Recognition of a ferredoxin by a helical minibinder

A proline sits on the surface of this ferredoxin, between a cysteine and a valine, where it offers a partner both a nonpolar ring and a backbone carbonyl. Beside it runs a cysteine-rich loop, and acidic side chains border the site.

The ferredoxin target has this sequence: MAVKIIDTCISCGACEPECPNEAISPGDTIYVIDPDKCTECYGFYSESQCIAVCPVECIIPDEDHVDDVESLTAKFNRLHPGQEMKNTDSWTKPGA

The starting binder is a helical protein of 94 residues: SPARKKLVVEIVILALAEVMMDMGYSEKEALERAKEFMRRIRSEKSDKKKMRIIIEFFRNIGFNVSDEEFHESELVKRFDRKYSRYVRRRLRQQ

All structures and effects on binding described here come from computed models of the complex, not from measurement. Each step makes one or more changes to the incumbent, the best binder so far.

At the start, the binder's first helix lays K5, V8, V9 and V12 across target V53, A14, P55 and I10, while its R4 forms a salt bridge with target E18. The second and third helices meet the target around P55 to E57 and I6 to T8. The fourth places H71 against target D7, and the fifth touches target I10 and C12.

The first step combines V8L, V12W and R42I, and is predicted to diminish binding. In the incumbent, binder V8 rests on target A14 and P55, binder V12 touches target I10, and binder R42 donates a hydrogen bond to the backbone of target P55. The variant cannot be placed reliably on the target. Crowding by the larger side chains and loss of the donor are both plausible causes, but they cannot be separated.

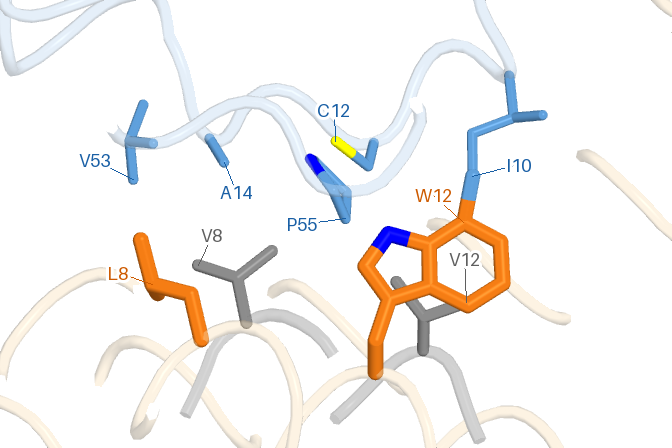
V12W and V8L near target I10, A14 and P55, with old side chains in gray, new ones in orange and target residues in blue. These views use one predicted model apiece and draw its polar contacts as dashes; the description keeps to bonds found in a majority of the models.

I41L, in the second helix, is predicted to be neutral, and the incumbent stays. Leucine lies against target V56 as isoleucine does, although binder K50 loses its contact with target T8. The two isomers appear to cover the valine about equally well.

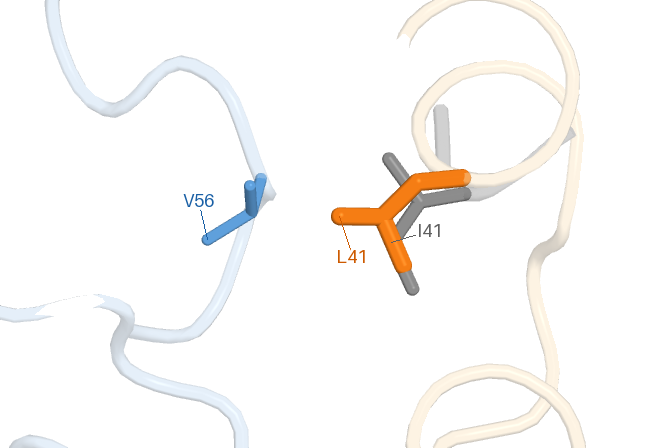
I41L beside target V56.

At the neighboring position, R42Y comes out behind in the prediction. The arginine both leans on target P55 and bonds to its backbone, whereas the tyrosine variant has no dependable docking geometry. A rigid aromatic ring may be unable to copy a flexible chain tipped with hydrogen-bond donors.

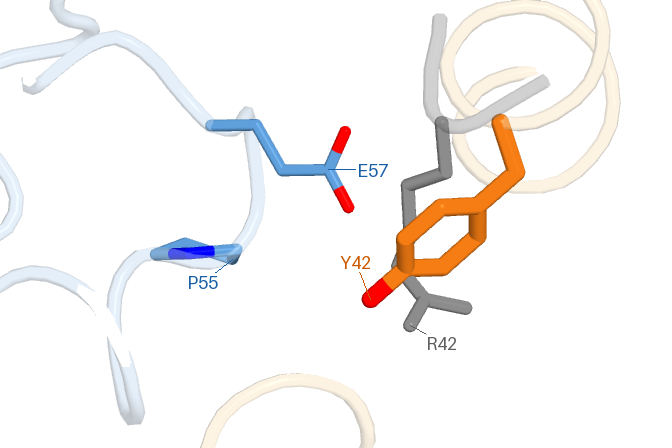
R42Y with target P55 and E57.

With V9K, in the first helix, the modelled interface deteriorates. The valine makes a nonpolar contact with the ring of target P55, and the variant's placement is uncertain. Although the target is acidic overall, this spot probably suits a compact hydrocarbon better than a charge that needs water or a partner.

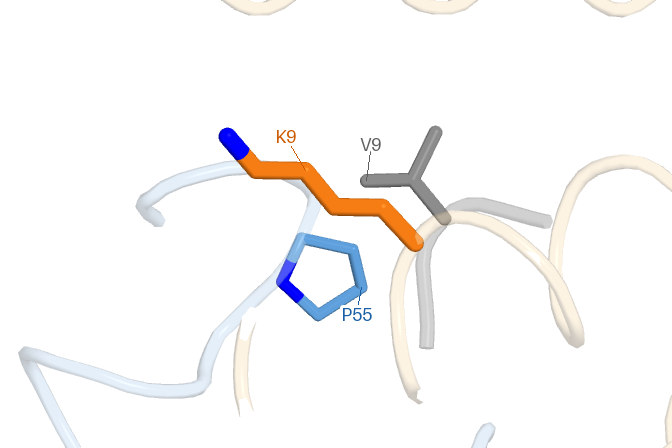
V9K beside target P55.

Together, R4F, R42D and M51N are predicted to be deleterious. They replace the binder's salt-bridge partner for target E18, its donor to the backbone of target P55, and a methionine lying on target D7 and T8. No trustworthy complex emerges. Removing positive charge and adding a carboxylate plausibly works against an acidic surface, though no single change can be blamed.

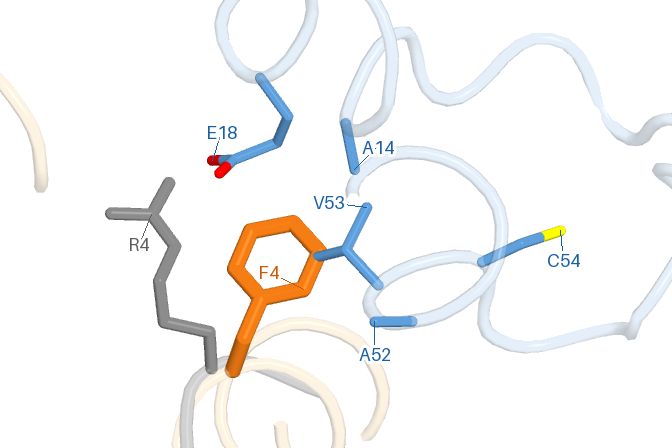
R4F, with the variant laid onto the earlier pose, near target A14, E18 and V53.

I41E comes out level in the prediction and is not kept. Glutamate still touches target V56, presumably through its methylene groups. The binder's first helix gains contacts with target A52, V53 and P55, while binder K50 loses its hydrogen bond to the backbone of target E57. Tolerance of a charge suggests that position 41 is partly open to solvent.

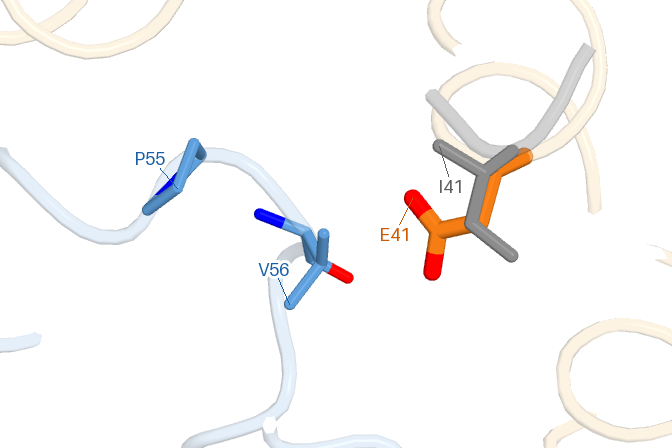
I41E with target P55 and V56.

K50R, in the third helix, is predicted to diminish binding. The lysine runs along target T8 and bonds to the backbone of target V56 and E57; with arginine, the model finds no convincing arrangement. Since the charge is preserved, the likely difference is shape, with a small ammonium group fitting among backbone carbonyls better than a broad guanidinium.

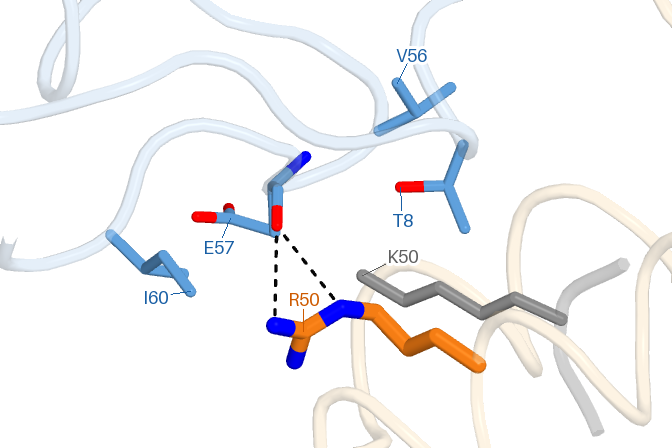
K50R among target T8, V56, E57 and I60.

D80H, in the fifth helix, is predicted to boost binding. The aspartate only grazes target S11, whereas histidine bonds to that residue's backbone and lies against target S11 and Y31. Binder I54 also gains a contact with target T8. Imidazole offers a donor and a flat face, and it removes a negative charge near an acidic partner, any of which may help. This variant becomes the incumbent.

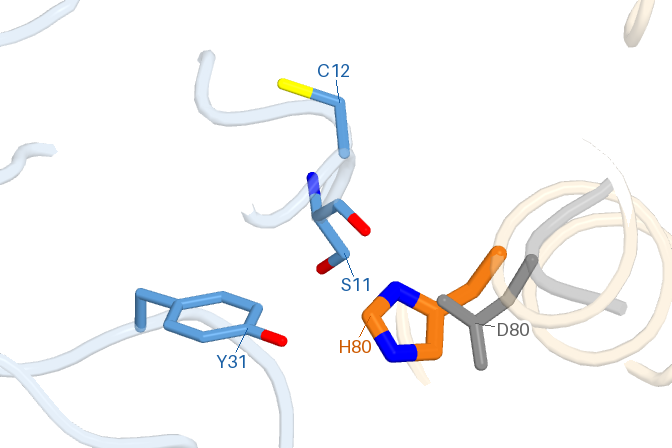
D80H with target S11, C12 and Y31.

On this background, K50H comes out far behind in the prediction. The lysine's contacts with target T8, V56 and E57 give way to a complex too uncertain to interpret. Histidine is shorter, stiffer and mostly uncharged, so it probably stands in poorly for the lysine.

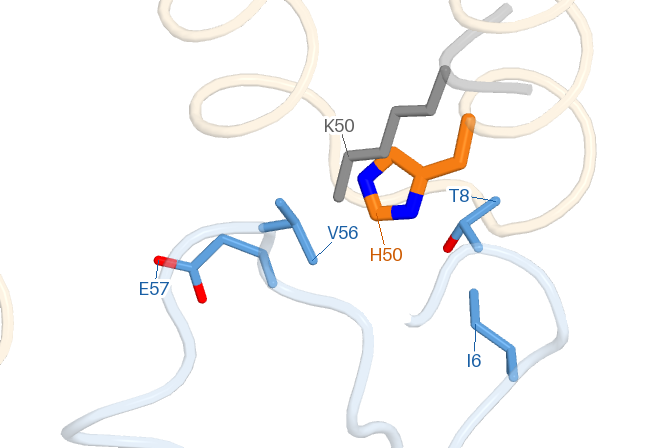
K50H near target I6, T8, V56 and E57.

S73K, in a binder loop, is predicted to be beneficial and is carried forward. Neither side chain makes a lasting contact with the target, and binder K50 loses its bond to the backbone of target E57, so the contacts do not explain the gain. Longer-range attraction to the acidic target is one possibility.

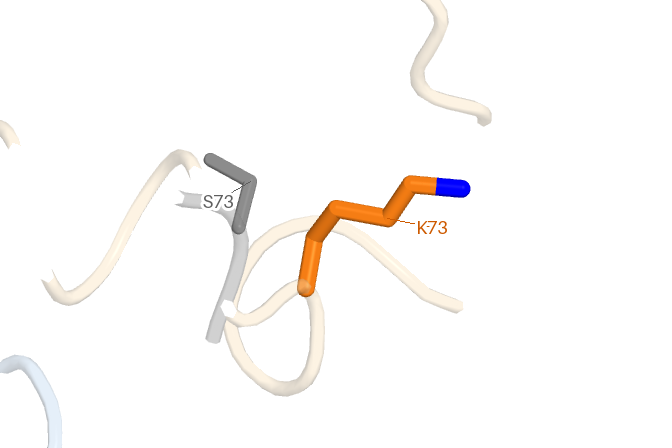
S73K, with the old binder laid onto the new pose and no target residue near enough to draw.

When V12A, I41L and F58H are made together, the modelled interface improves, and all three enter the incumbent. Binder V12, by now touching target C12, becomes an alanine without a regular partner. Position 41 stays on target V56, and position 58 has no persistent contact before or after. Elsewhere, binder K77 gains target D28 and binder S84 gains target Y31, while binder Y83 loses a hydrogen bond to the backbone of target I10. The fifth helix may be settling differently. I41L was neutral alone on an earlier background, but the credit here cannot be assigned.

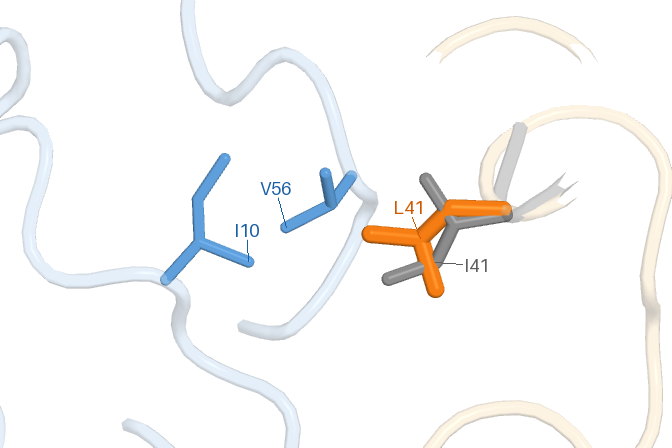
I41L with target I10 and V56.

Y83E, R88F and L91F, all in the fifth helix, are predicted to be strongly deleterious. In the incumbent, the tyrosine covers target I10, S11 and C12, the arginine pairs with target E16, and the leucine touches target A14. None of the replacements holds a contact. The binder shifts, and its F37, H71 and K77 lose packing against target I10, D7 and D28, respectively. This face of the helix seems to help position the whole binder.

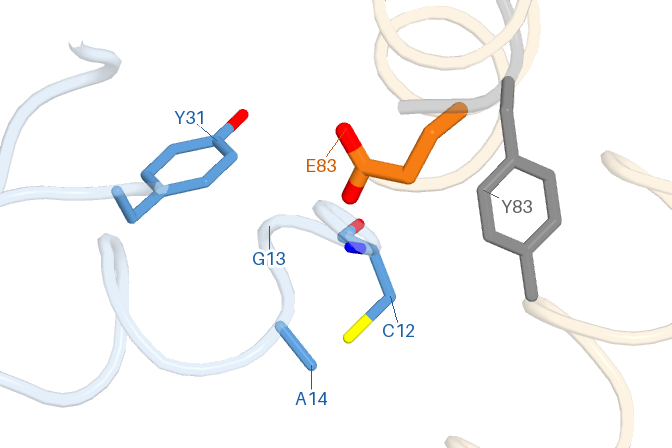
Y83E, with the old binder laid onto the new pose, near target C12, G13, A14 and Y31.

The combination of M38Y, K50H and H71F is predicted to diminish binding greatly. Binder residue 38 moves from target I10 to target P55. Histidine 50 keeps the backbone bond to target V56 and touches target V56 and E57, but leaves target T8. Phenylalanine 71 gives up the histidine's hold on target D7 and T29. Among other losses, binder R42 no longer bonds to target P55, and a new bond from binder H80 to target S11 evidently does not compensate. K50H is a suspect, given its earlier result, though its companions may contribute.

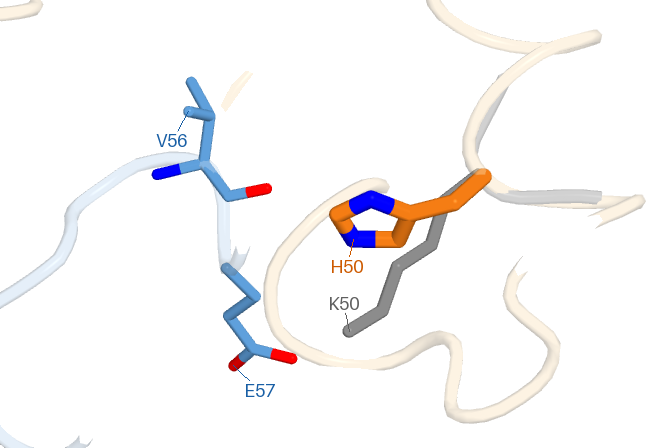
K50H, with the old binder laid onto the new pose, beside target V56 and E57.

H71N, in the fourth helix, is predicted to be neutral and is not adopted. The histidine bonds to the backbone of target D7 and touches target D7 and T29, while asparagine makes no stable contact. A hydrogen bond visible in a model can thus contribute little, perhaps because water readily replaces it.

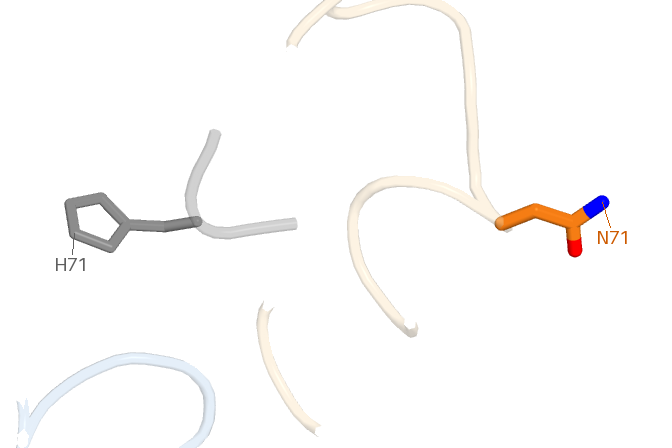
H71N, with the old binder laid onto the new pose and no target residue within drawing range.

With S84Y, the modelled interface deteriorates sharply. The serine sits against target Y31, but the tyrosine finds no consistent partner. Binder I54, K77 and H80 lose packing on target I10, D28 and S11, respectively, even as binder D47 and F79 gain contacts. The ring is probably too large for the close approach that serine allows the fifth helix.

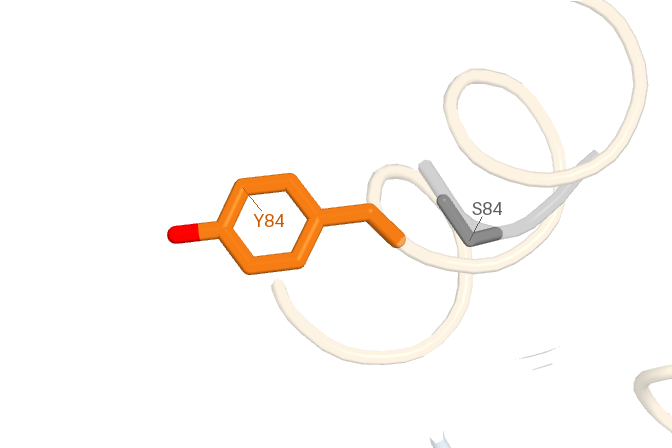
S84Y, with the old binder laid onto the new pose and no target residue close enough to show.

A step joining K5R, V9K and L41F comes out far behind in the prediction, with no reliable placement. In the incumbent, binder K5 touches target V53 and forms a salt bridge with target E57, while binder V9 and L41 cover target P55 and V56. V9K was already unfavorable alone; the effects of the other two changes are unresolved.

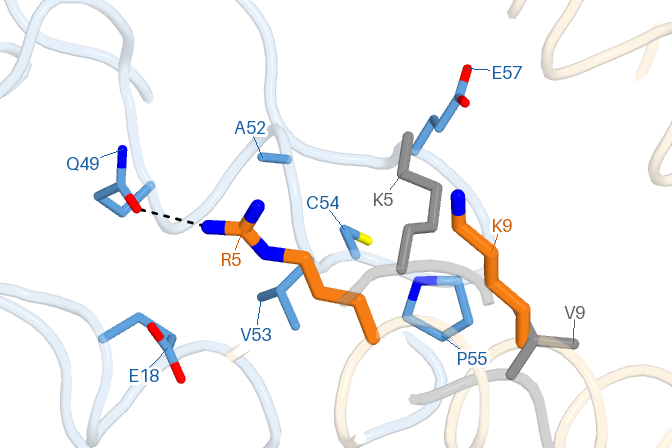
K5R and V9K near target E18, V53, P55 and E57.

K5V is predicted to be deleterious. Valine preserves the contact with target V53 but cannot pair with target E57, and the design falls back even though binder H80 gains a hydrogen bond to target S11. The lysine's charged tip therefore appears to matter beyond its hydrocarbon stem.

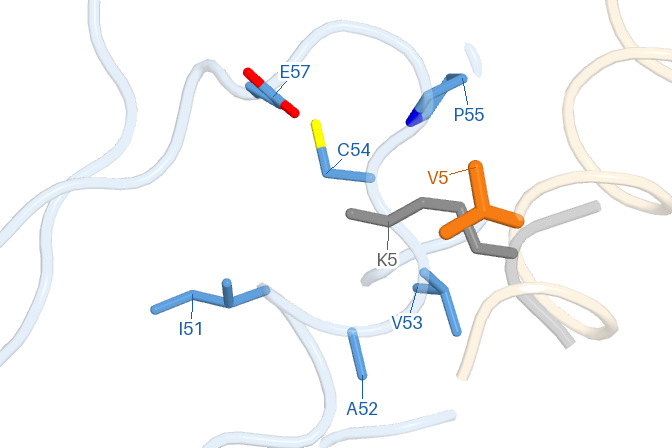
K5V with target A52, V53, P55 and E57.

Made alone on the present incumbent, K50H is predicted to diminish binding, though less severely than before. Histidine retains target T8 but loses the backbone bond to target V56, and binder M38 parts from target I10. In neither interpretable model does histidine bridge target T8 and V56 as lysine does, which may explain its repeated cost.

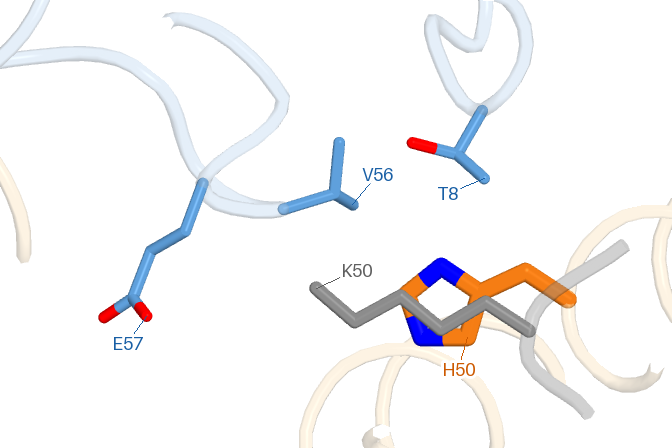
K50H with target T8, V56 and E57.

L41I, I54V and H71Y together leave predicted binding about the same, so the incumbent stands. Position 41 again keeps target V56. The smaller valine at 54 holds target T8 but no longer reaches target I10, and tyrosine 71 has no settled contact. Binder M38 and K77 lose packing on target I10 and D28, perhaps offset by new contacts from binder D47, H80 and R81 to target I6, S11 and G27.

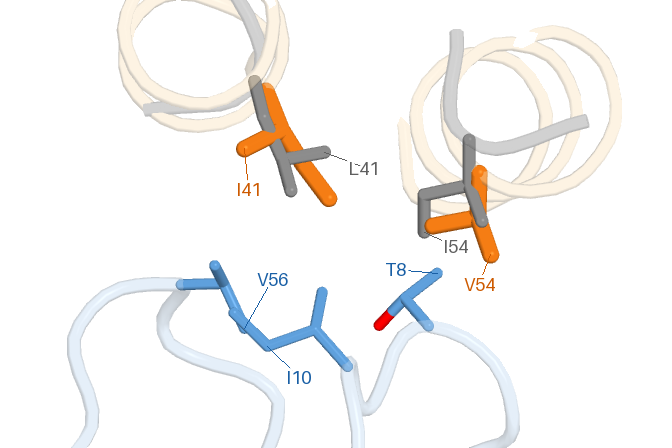
L41I and I54V with target T8, I10 and V56.

The best design overall carries V12A, I41L, F58H, S73K and D80H, and comes out far ahead of the start in the prediction, with a confidently modelled interface.

Its sequence is: SPARKKLVVEIAILALAEVMMDMGYSEKEALERAKEFMRRLRSEKSDKKKMRIIIEFHRNIGFNVSDEEFHEKELVKRFHRKYSRYVRRRLRQQ

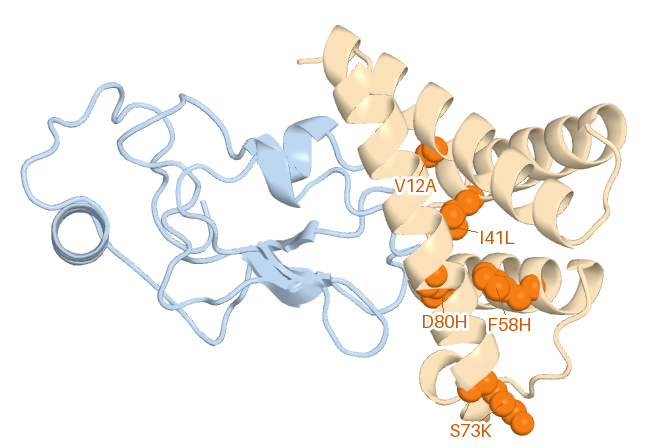
The whole final complex, with the target in pale blue, the binder in pale orange and side chains that differ from the start as orange spheres.

The predictions favor a binder that covers target A14, P55 and V56 with aliphatic side chains, here V8, V9 and L41, and surrounds them with long, positively charged ones. Binder K5 pairs with target E57, while binder R42 and K50 reach the backbone of target P55 and V56. Binder R4 and R88 add salt bridges to target E18 and E16, although neither was changed alone. Along the target's I10 to C12 loop and Y31, the models favor histidine at binder position 80, a small residue at 84, and an intact helical face bearing Y83, R88 and L91. Lysine at 73 is also favored, without direct contact.

Binder positions 41 and 71 tolerate several chemistries. The predictions advise against lysine at 9, valine at 5, tyrosine at 42 or 84, and either arginine or histidine at 50. Positive charge appears to suit this acidic target, but within the interface only where the side chain's reach and shape also fit.